Scientist: The target is a carrier domain-containing protein, or possibly one domain of it. The site is a mostly helical surface, and the binder is a nanobody.

Target sequence: MSDILKKLQPIFQDIFEDDELLITAESNAATVEDWDSLAHITLIFAIEQEFEIKFALGELEAMKNVGDMVELMQTKLSE

Starting nanobody: DVQLVESGGGLVQPGGSLRLSCAASGRLSSDYYMGWFRQAPGKEREFIGAITLSDGGIYYAVSEKGRFTISRDNSKNTLYLQMNSLRPEDTAVYYCAAMRISRGGGYRLIIDYWGQGTLVTVSS

Computed backbone of the complex, before any changes:
């Protein structure tokens, strides 16, 4: 499990109120219970705040699963 | 205190366009997002999209299909929702909101301010 994916676990667990939730690269709104549009934007805002990064609109529209999210985050955090 | 006042709602034919405005009075700190929600009869309130007050980043609900555009006046006191290709399913009360992420004790979307709403009716 990537370091970013490990750091995402408590964020997801907190927002979805499920301490047993395990997020994988394949996780998305179809595989995770209660991942509606409000939960989605809450995740995005929380991640931006926690990691001090910003997602562009095109990047958010292209994101299909947590794997895509981690990949994008790796790019934004590395220099 | 902050007040949000929506305007621009009305009756429009399918395929038409409307531009909604949300005037904010008072002061919002830069850690807020301003956004649009709507509530159709008998449905739960639905997130449409938001803009970050700090740098103008724009966010749309995953279900949004590109017919709606969010923008903000350069003065940064007015939020807009441009709605194109309207359909009867878009009939709803549209709300402006100011929201933030909680700081500590977890990650929660907190909506501190709601507008009164503006009705949009799309009818043939």
């Amino acid at each position: 499990m990537s370091d970013i994916l490990k750091k995402l676990q408590p964020i997801f667990q907190d927002i979805f109120e499920d301490d047993e939730l395990l997020i994988t690269a394949e996780s998305n709104a179809a595989t995770v219970e209660d991942w509606d549009s409000l939960a989605h934007i809450t995740l995005i805002f929380a991640i931006e705040q926690e990691f001090e990064i910003k997602f562009a609109l095109g990047e958010l529209e292209a994101m299909k699963n947590v794997g895509d999210m981690v990949e994008l985050m790796q790019t934004k955090l590395s220099e | 205190d902050v007040q949000l006042v929506e305007s621009g709602g009305g009756l429009v034919q399918p395929g038409g366009s409307l531009r909604l405005s949300c005037a904010a009075s008072g002061r919002l700190s830069s850690d807020y997002y301003m956004g649009w929600f709507r509530q159709a009869p008998g449905k739960e309130r639905e997130f449409i999209g938001a803009i970050t007050l700090s740098d103008g980043g724009i966010y749309y609900a995953v279900s949004e299909k590109g017919r709606f555009t969010i923008s903000r006046d350069n003065s940064k006191n007015t939020l807009y929702l441009q709605m194109n290709s309207l359909r009867p399913e878009d009939t709803a009360v549209y709300y402006c909101a100011a929201m933030r992420i909680s700081r500590g004790g977890g990650y929660r979307l907190i909506i501190d301010y709601w507008g009164q709403g503006t009705l949009v009716t799309v009818s043939s």

Colleague: Every structure and binding effect we discuss is computed, not measured. Numbering runs sequentially along each chain rather than following an antibody scheme.

Scientist: In the binder's CDR2, Ile58 only grazes target Leu57. How does binding shift, if at all, with Ile58 to Leu?

Colleague: Predicted binding shifts upward, making this the working design. Leu58 packs against Leu57, although binder Asp55 loses its salt bridge to target Lys54. Moving the side chain's branch point probably improves the hydrophobic fit.

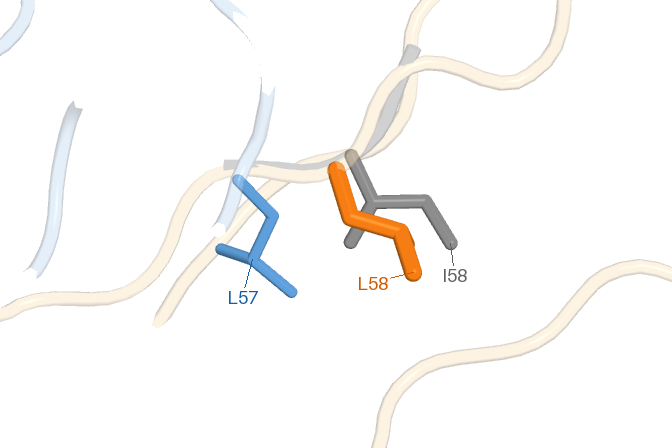
Ile58 to Leu beside target Leu57, with the old side chain gray, the new one orange and target residues blue. Here and below, any dashes link polar atoms that lie close in one sampled model; the text counts only contacts that most of the models share.

Scientist: Binder Arg108, in CDR3, forms salt bridges with target Asp14 and Glu17 and hydrogen-bonds to Asp14's backbone. Does Arg108 to Ser compromise binding?

Colleague: Yes, it compromises predicted binding, so arginine stays. Serine merely brushes target Thr42, and binder Tyr107 stops packing against Asp14. A short, neutral side chain presumably cannot engage that acidic patch.

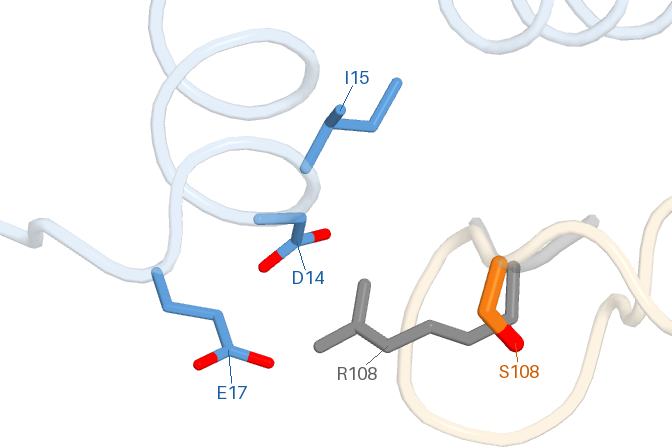
Arg108 to Ser, with target Asp14, Ile15 and Glu17.

Scientist: Thr52 in CDR2 hardly reaches target Lys54. Does the Thr52 to Gln design retain less affinity?

Colleague: No, it is predicted to hold more and becomes the working design. Gln52 and binder Tyr59 both gain hydrogen bonds to Lys54, and the Asp55 salt bridge returns. The longer amide may position the lysine among several partners.

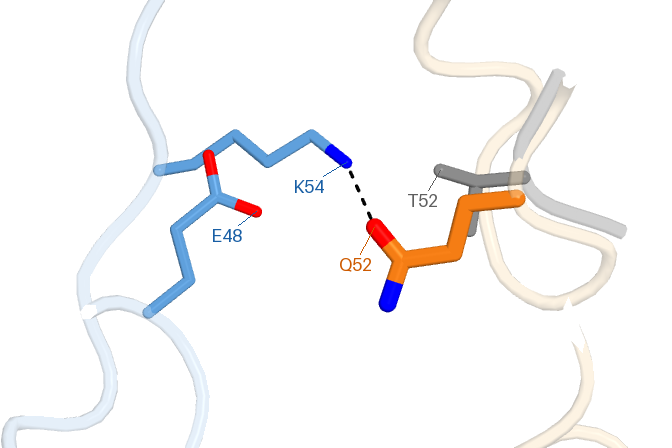
Thr52 to Gln, with target Glu48 and Lys54.

Scientist: Ile101 in CDR3 rests against target Phe45, Ala46 and Gln49. How would Ile101 to Lys change engagement?

Colleague: It greatly weakens modelled engagement. Lysine finds no lasting contact, and binder Tyr59 loses its bond to target Lys54. New contacts from binder Phe47 to target Ser37 and binder Arg108 to target Glu17 don't compensate. A charge probably suits this largely nonpolar patch poorly.

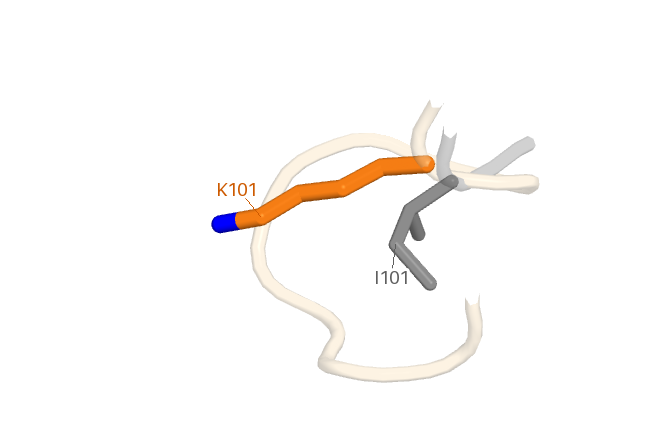
Ile101 to Lys, with the old binder overlaid on the new pose.

Scientist: Binder Asp55 has that salt bridge to target Lys54. Does Asp55 to Gly improve binding, or is it a liability?

Colleague: It's a predicted liability. The bridge disappears, and binder Tyr59 loses contact with target Ile41 and Lys54. Binder Tyr33 gains a bond to target Glu48 and binder Leu109 meets target Leu38, but the charge pair apparently matters more.

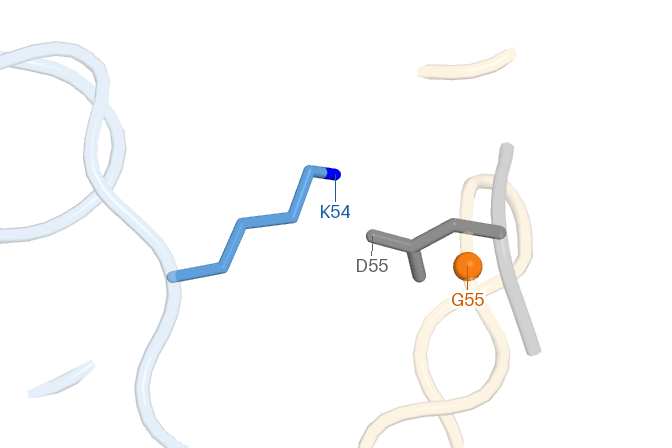
Asp55 to Gly, with target Lys54.

Scientist: Binder Gln52 hydrogen-bonds to the same lysine. Would you sort Gln52 to Tyr as stronger, weaker or no change?

Colleague: Essentially no change in the prediction, so glutamine stays. Tyrosine only skims target Gln49 and Lys54. Gln49 gains a hydrogen bond from binder Tyr33 but loses packing from binder Ile101, while binder Leu109 picks up target Leu38. These exchanges may cancel out.

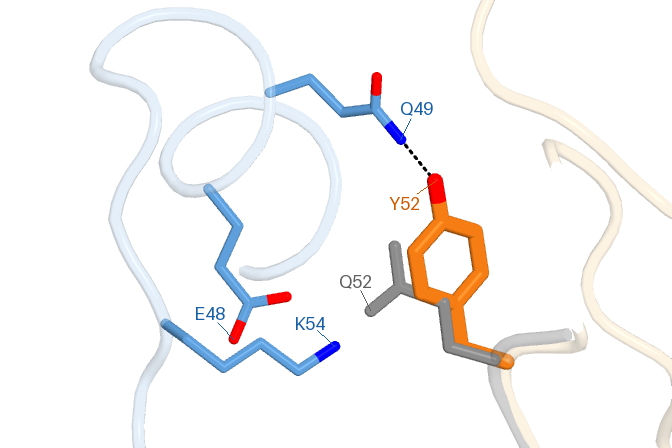
Gln52 to Tyr, with target Glu48, Gln49 and Lys54.

Scientist: Tyr59 in CDR2 lies against target Ile41, Ile44, Phe45, Glu48 and Leu60, hydrogen-bonding to Glu48 and Lys54. How does binding shift with Tyr59 to Lys?

Colleague: Predicted binding shifts sharply downward. No reliable binding arrangement emerges, so the new contacts are unknown. Lysine probably cannot replace a ring that covers hydrophobic surface while its hydroxyl reaches polar partners.

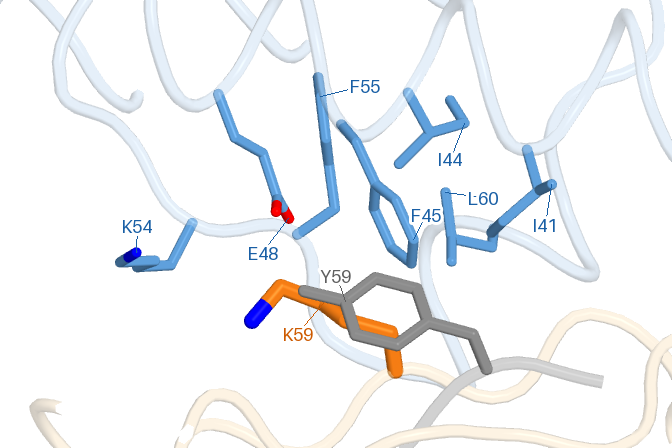
Tyr59 to Lys, with target Ile41, Ile44, Phe45, Glu48, Lys54, Phe55 and Leu60.

Scientist: Met99 in CDR3 has only marginal contact with target Phe45. Does Met99 to Tyr compromise binding?

Colleague: Yes, severely in the prediction, and the nanobody can't be placed with confidence. Perhaps a rigid ring doesn't fit where flexible methionine does.

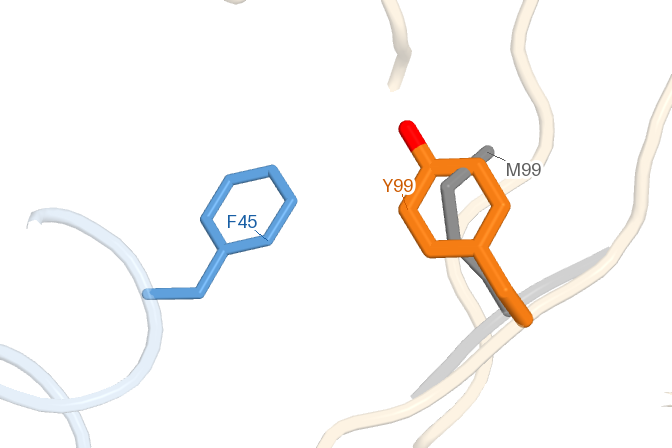
Met99 to Tyr, with target Phe45.

Scientist: Tyr107 in CDR3 contacts target Ile11, Asp14, Ile15, Ala46 and Glu50. It hydrogen-bonds to Glu50 and, through its backbone, to Asp14. Does Tyr107 to Leu retain less affinity?

Colleague: Yes, it is expected to retain less. Leucine keeps the backbone bond and packs against Ile11, Ala46 and Glu50, but the other contacts go. It seems too small to cover this patch.

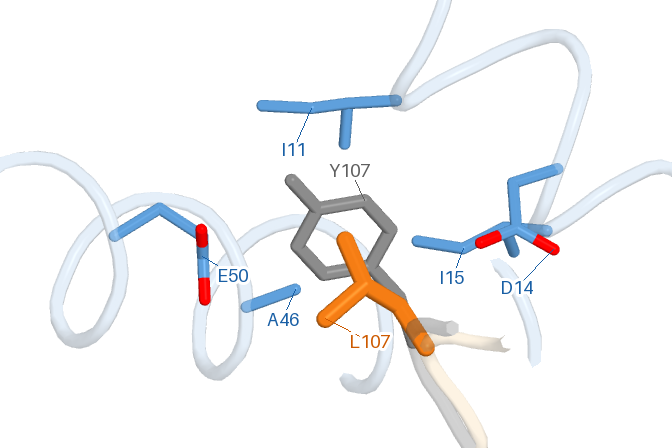
Tyr107 to Leu, with target Ile11, Asp14, Ile15, Ala46 and Glu50.

Scientist: Back at binder Asp55, paired with target Lys54, how would Asp55 to Gln change engagement?

Colleague: It weakens computed engagement. Glutamine scarcely reaches the lysine, and binder Tyr59 again loses target Ile41 and Lys54. Together with glycine, this suggests that the negative charge helps organize the neighborhood.

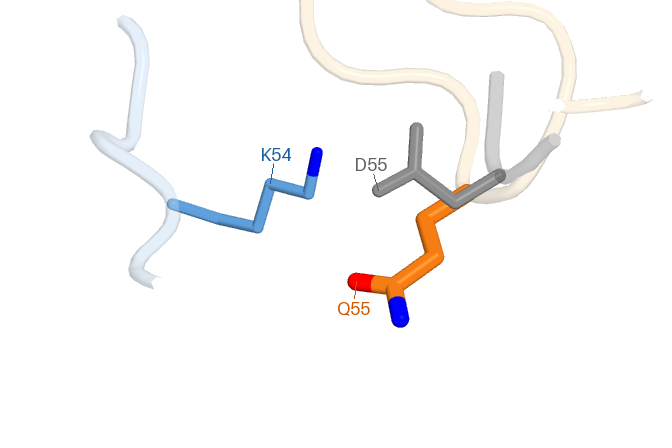
Asp55 to Gln, with target Lys54.

Scientist: Binder Tyr107 spans the patch between target Asp14 and Glu50. Is Tyr107 to Asp an improvement or a liability?

Colleague: A liability for predicted binding. Aspartate still touches target Ile15, Ala46 and Glu50, but sits close to both acids, and binder Arg108 loses its bonds to Asp14. Repulsion and reduced coverage probably both contribute.

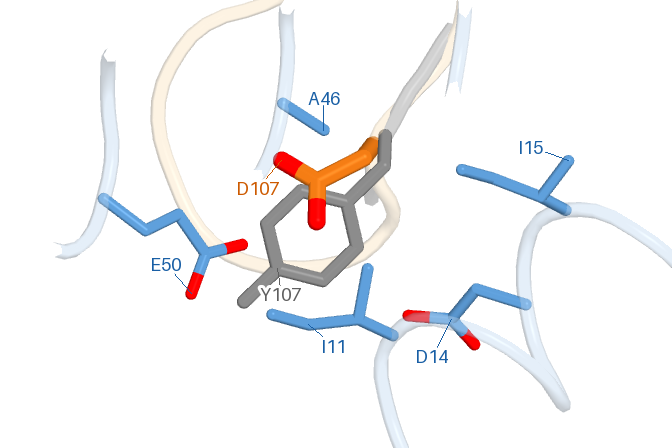
Tyr107 to Asp, with target Ile11, Asp14, Ile15, Ala46 and Glu50.

Scientist: Tyr33 in CDR1 leans on target Phe45. Which bin does Tyr33 to Ser fall in: stronger, weaker or no change?

Colleague: A much weaker predicted binder. The nanobody docks differently, with Ser33 hydrogen-bonding to target Ser37 and the backbone of Leu38. Removing tyrosine may take away a support for the original pose.

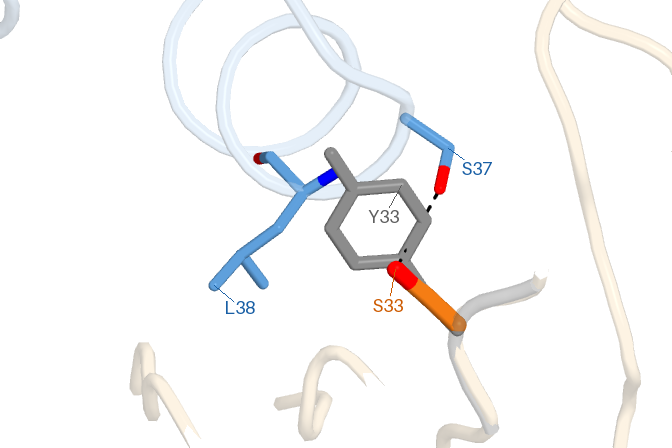
Tyr33 to Ser, with target Ser37 and Leu38 and the old binder overlaid on the new pose.

Scientist: Gly57 in CDR2 just brushes target Lys54. How does binding shift with Gly57 to Ser?

Colleague: Predicted binding doesn't appreciably shift, so glycine stays. Serine hydrogen-bonds to Lys54, and binder Leu109 gains contact with target Leu38. Another partner may add little to an already well-engaged lysine.

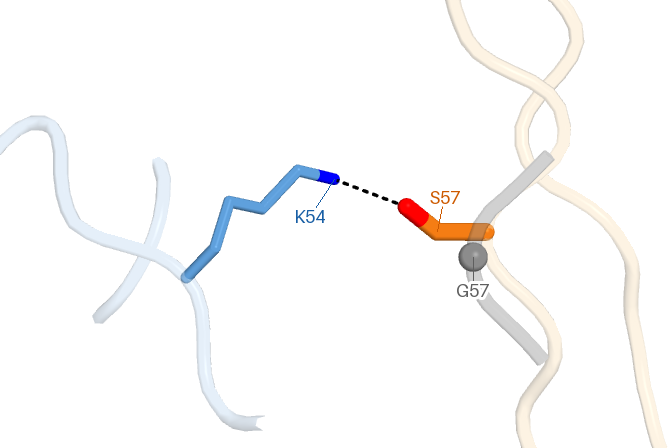
Gly57 to Ser, with target Lys54.

Scientist: Binder Met99 sits at the edge of target Phe45. Does Met99 to Trp compromise binding?

Colleague: Yes, modelled binding suffers greatly. Tryptophan does pack against Phe45, but binder Ile101 loses its packing with target Ala46, and binder Tyr107 with target Glu50. As with tyrosine here, extra bulk may disturb CDR3.

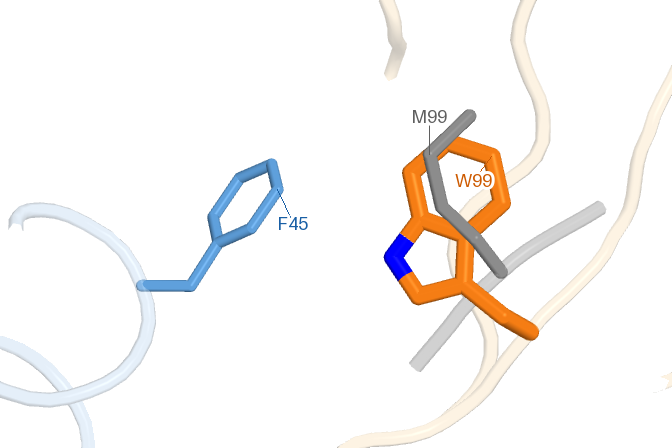
Met99 to Trp, with target Phe45.

Scientist: Binder Tyr33 also contacts target Phe45. Does Tyr33 to Met retain less affinity?

Colleague: Yes, far less in the prediction. Methionine still meets Phe45, and contacts appear elsewhere with target Ser37, Leu38 and His40. However, binder Gln52 loses its bond to target Lys54, and packing with target Ala46 and Asp14 diminishes. Tyrosine may help seat the surrounding loops.

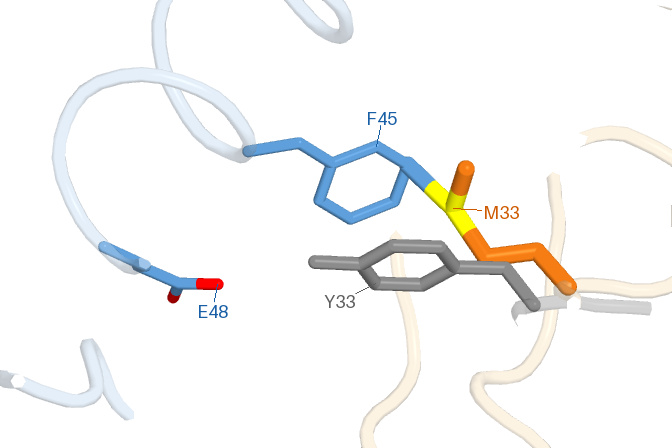
Tyr33 to Met, with target Phe45 and Glu48.

Scientist: Binder Tyr107 covers target Ile11, Ile15 and Ala46 and bonds to Asp14 and Glu50. How would Tyr107 to Trp change engagement?

Colleague: It strengthens predicted engagement, and the mutation joins the working design. Tryptophan packs against target Ile11, Ile15, Ala46, Glu50 and now Gln49, keeping the backbone bond to Asp14. Glu50 loses tyrosine's hydrogen bond but gains a salt bridge from binder Arg103, while binder Arg108 loses its bonds to Asp14. The broader ring and new charge pair probably outweigh the losses.

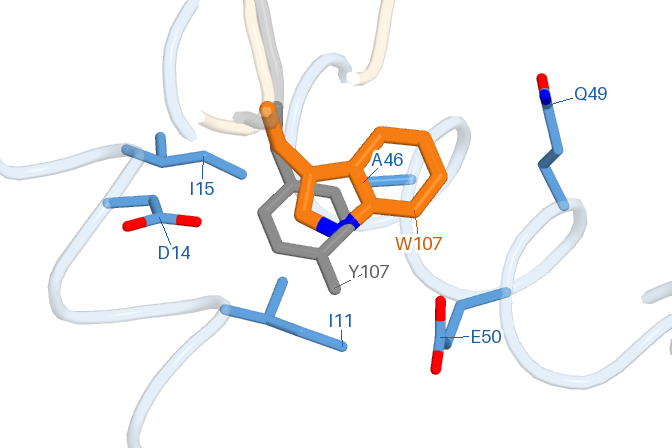
Tyr107 to Trp, with target Ile11, Asp14, Ile15, Ala46, Gln49 and Glu50.

Scientist: With binder Tyr33 resting against target Phe45, does Tyr33 to Phe improve binding, or is it a liability?

Colleague: It's a large predicted liability. The ring still meets Phe45, while binder Ile101 trades target Ala46 for Thr42. The hydroxyl appears to matter, but the contacts don't explain why.

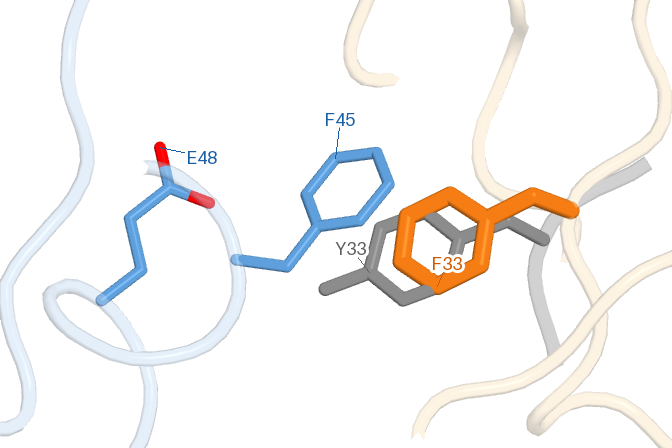
Tyr33 to Phe, with target Phe45 and Glu48.

Scientist: Which design comes out best overall?

Colleague: The one combining Ile58 to Leu, Thr52 to Gln and Tyr107 to Trp. It is predicted to bind far better than the start, with a confidently modelled interface.

Final nanobody: DVQLVESGGGLVQPGGSLRLSCAASGRLSSDYYMGWFRQAPGKEREFIGAIQLSDGGLYYAVSEKGRFTISRDNSKNTLYLQMNSLRPEDTAVYYCAAMRISRGGGWRLIIDYWGQGTLVTVSS

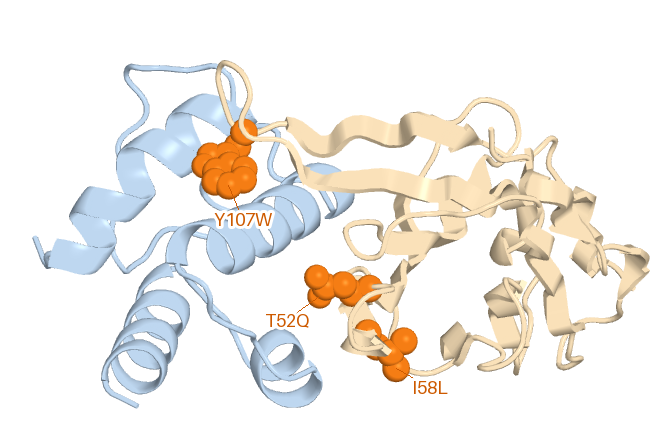
The final complex, with the target pale blue, the binder pale orange and side chains that differ from the start as orange spheres.

Scientist: So what does this target want from a binder?

Colleague: The predictions favor hydrophobic cover around target Phe45, supplied by binder Tyr33, Tyr59, Ile101 and Leu109, with framework Phe37 and Phe47 against target Leu38. They prefer leucine at binder position 58 and a large aromatic at 107, over target Ile11 and Ile15.

Around that core, they favor complementary polar groups: binder Asp55 and Gln52 at target Lys54, though tyrosine does about as well at 52, and CDR3 arginines near the target's acids. Arginine beats serine at 108 alongside Tyr107, although it has no steady contact in the final design.

In the binder, they disfavor lysine at 59 or 101, bulky rings at 99, smaller or acidic residues at 107, losing the charge at 55, and replacing Tyr33, even with phenylalanine.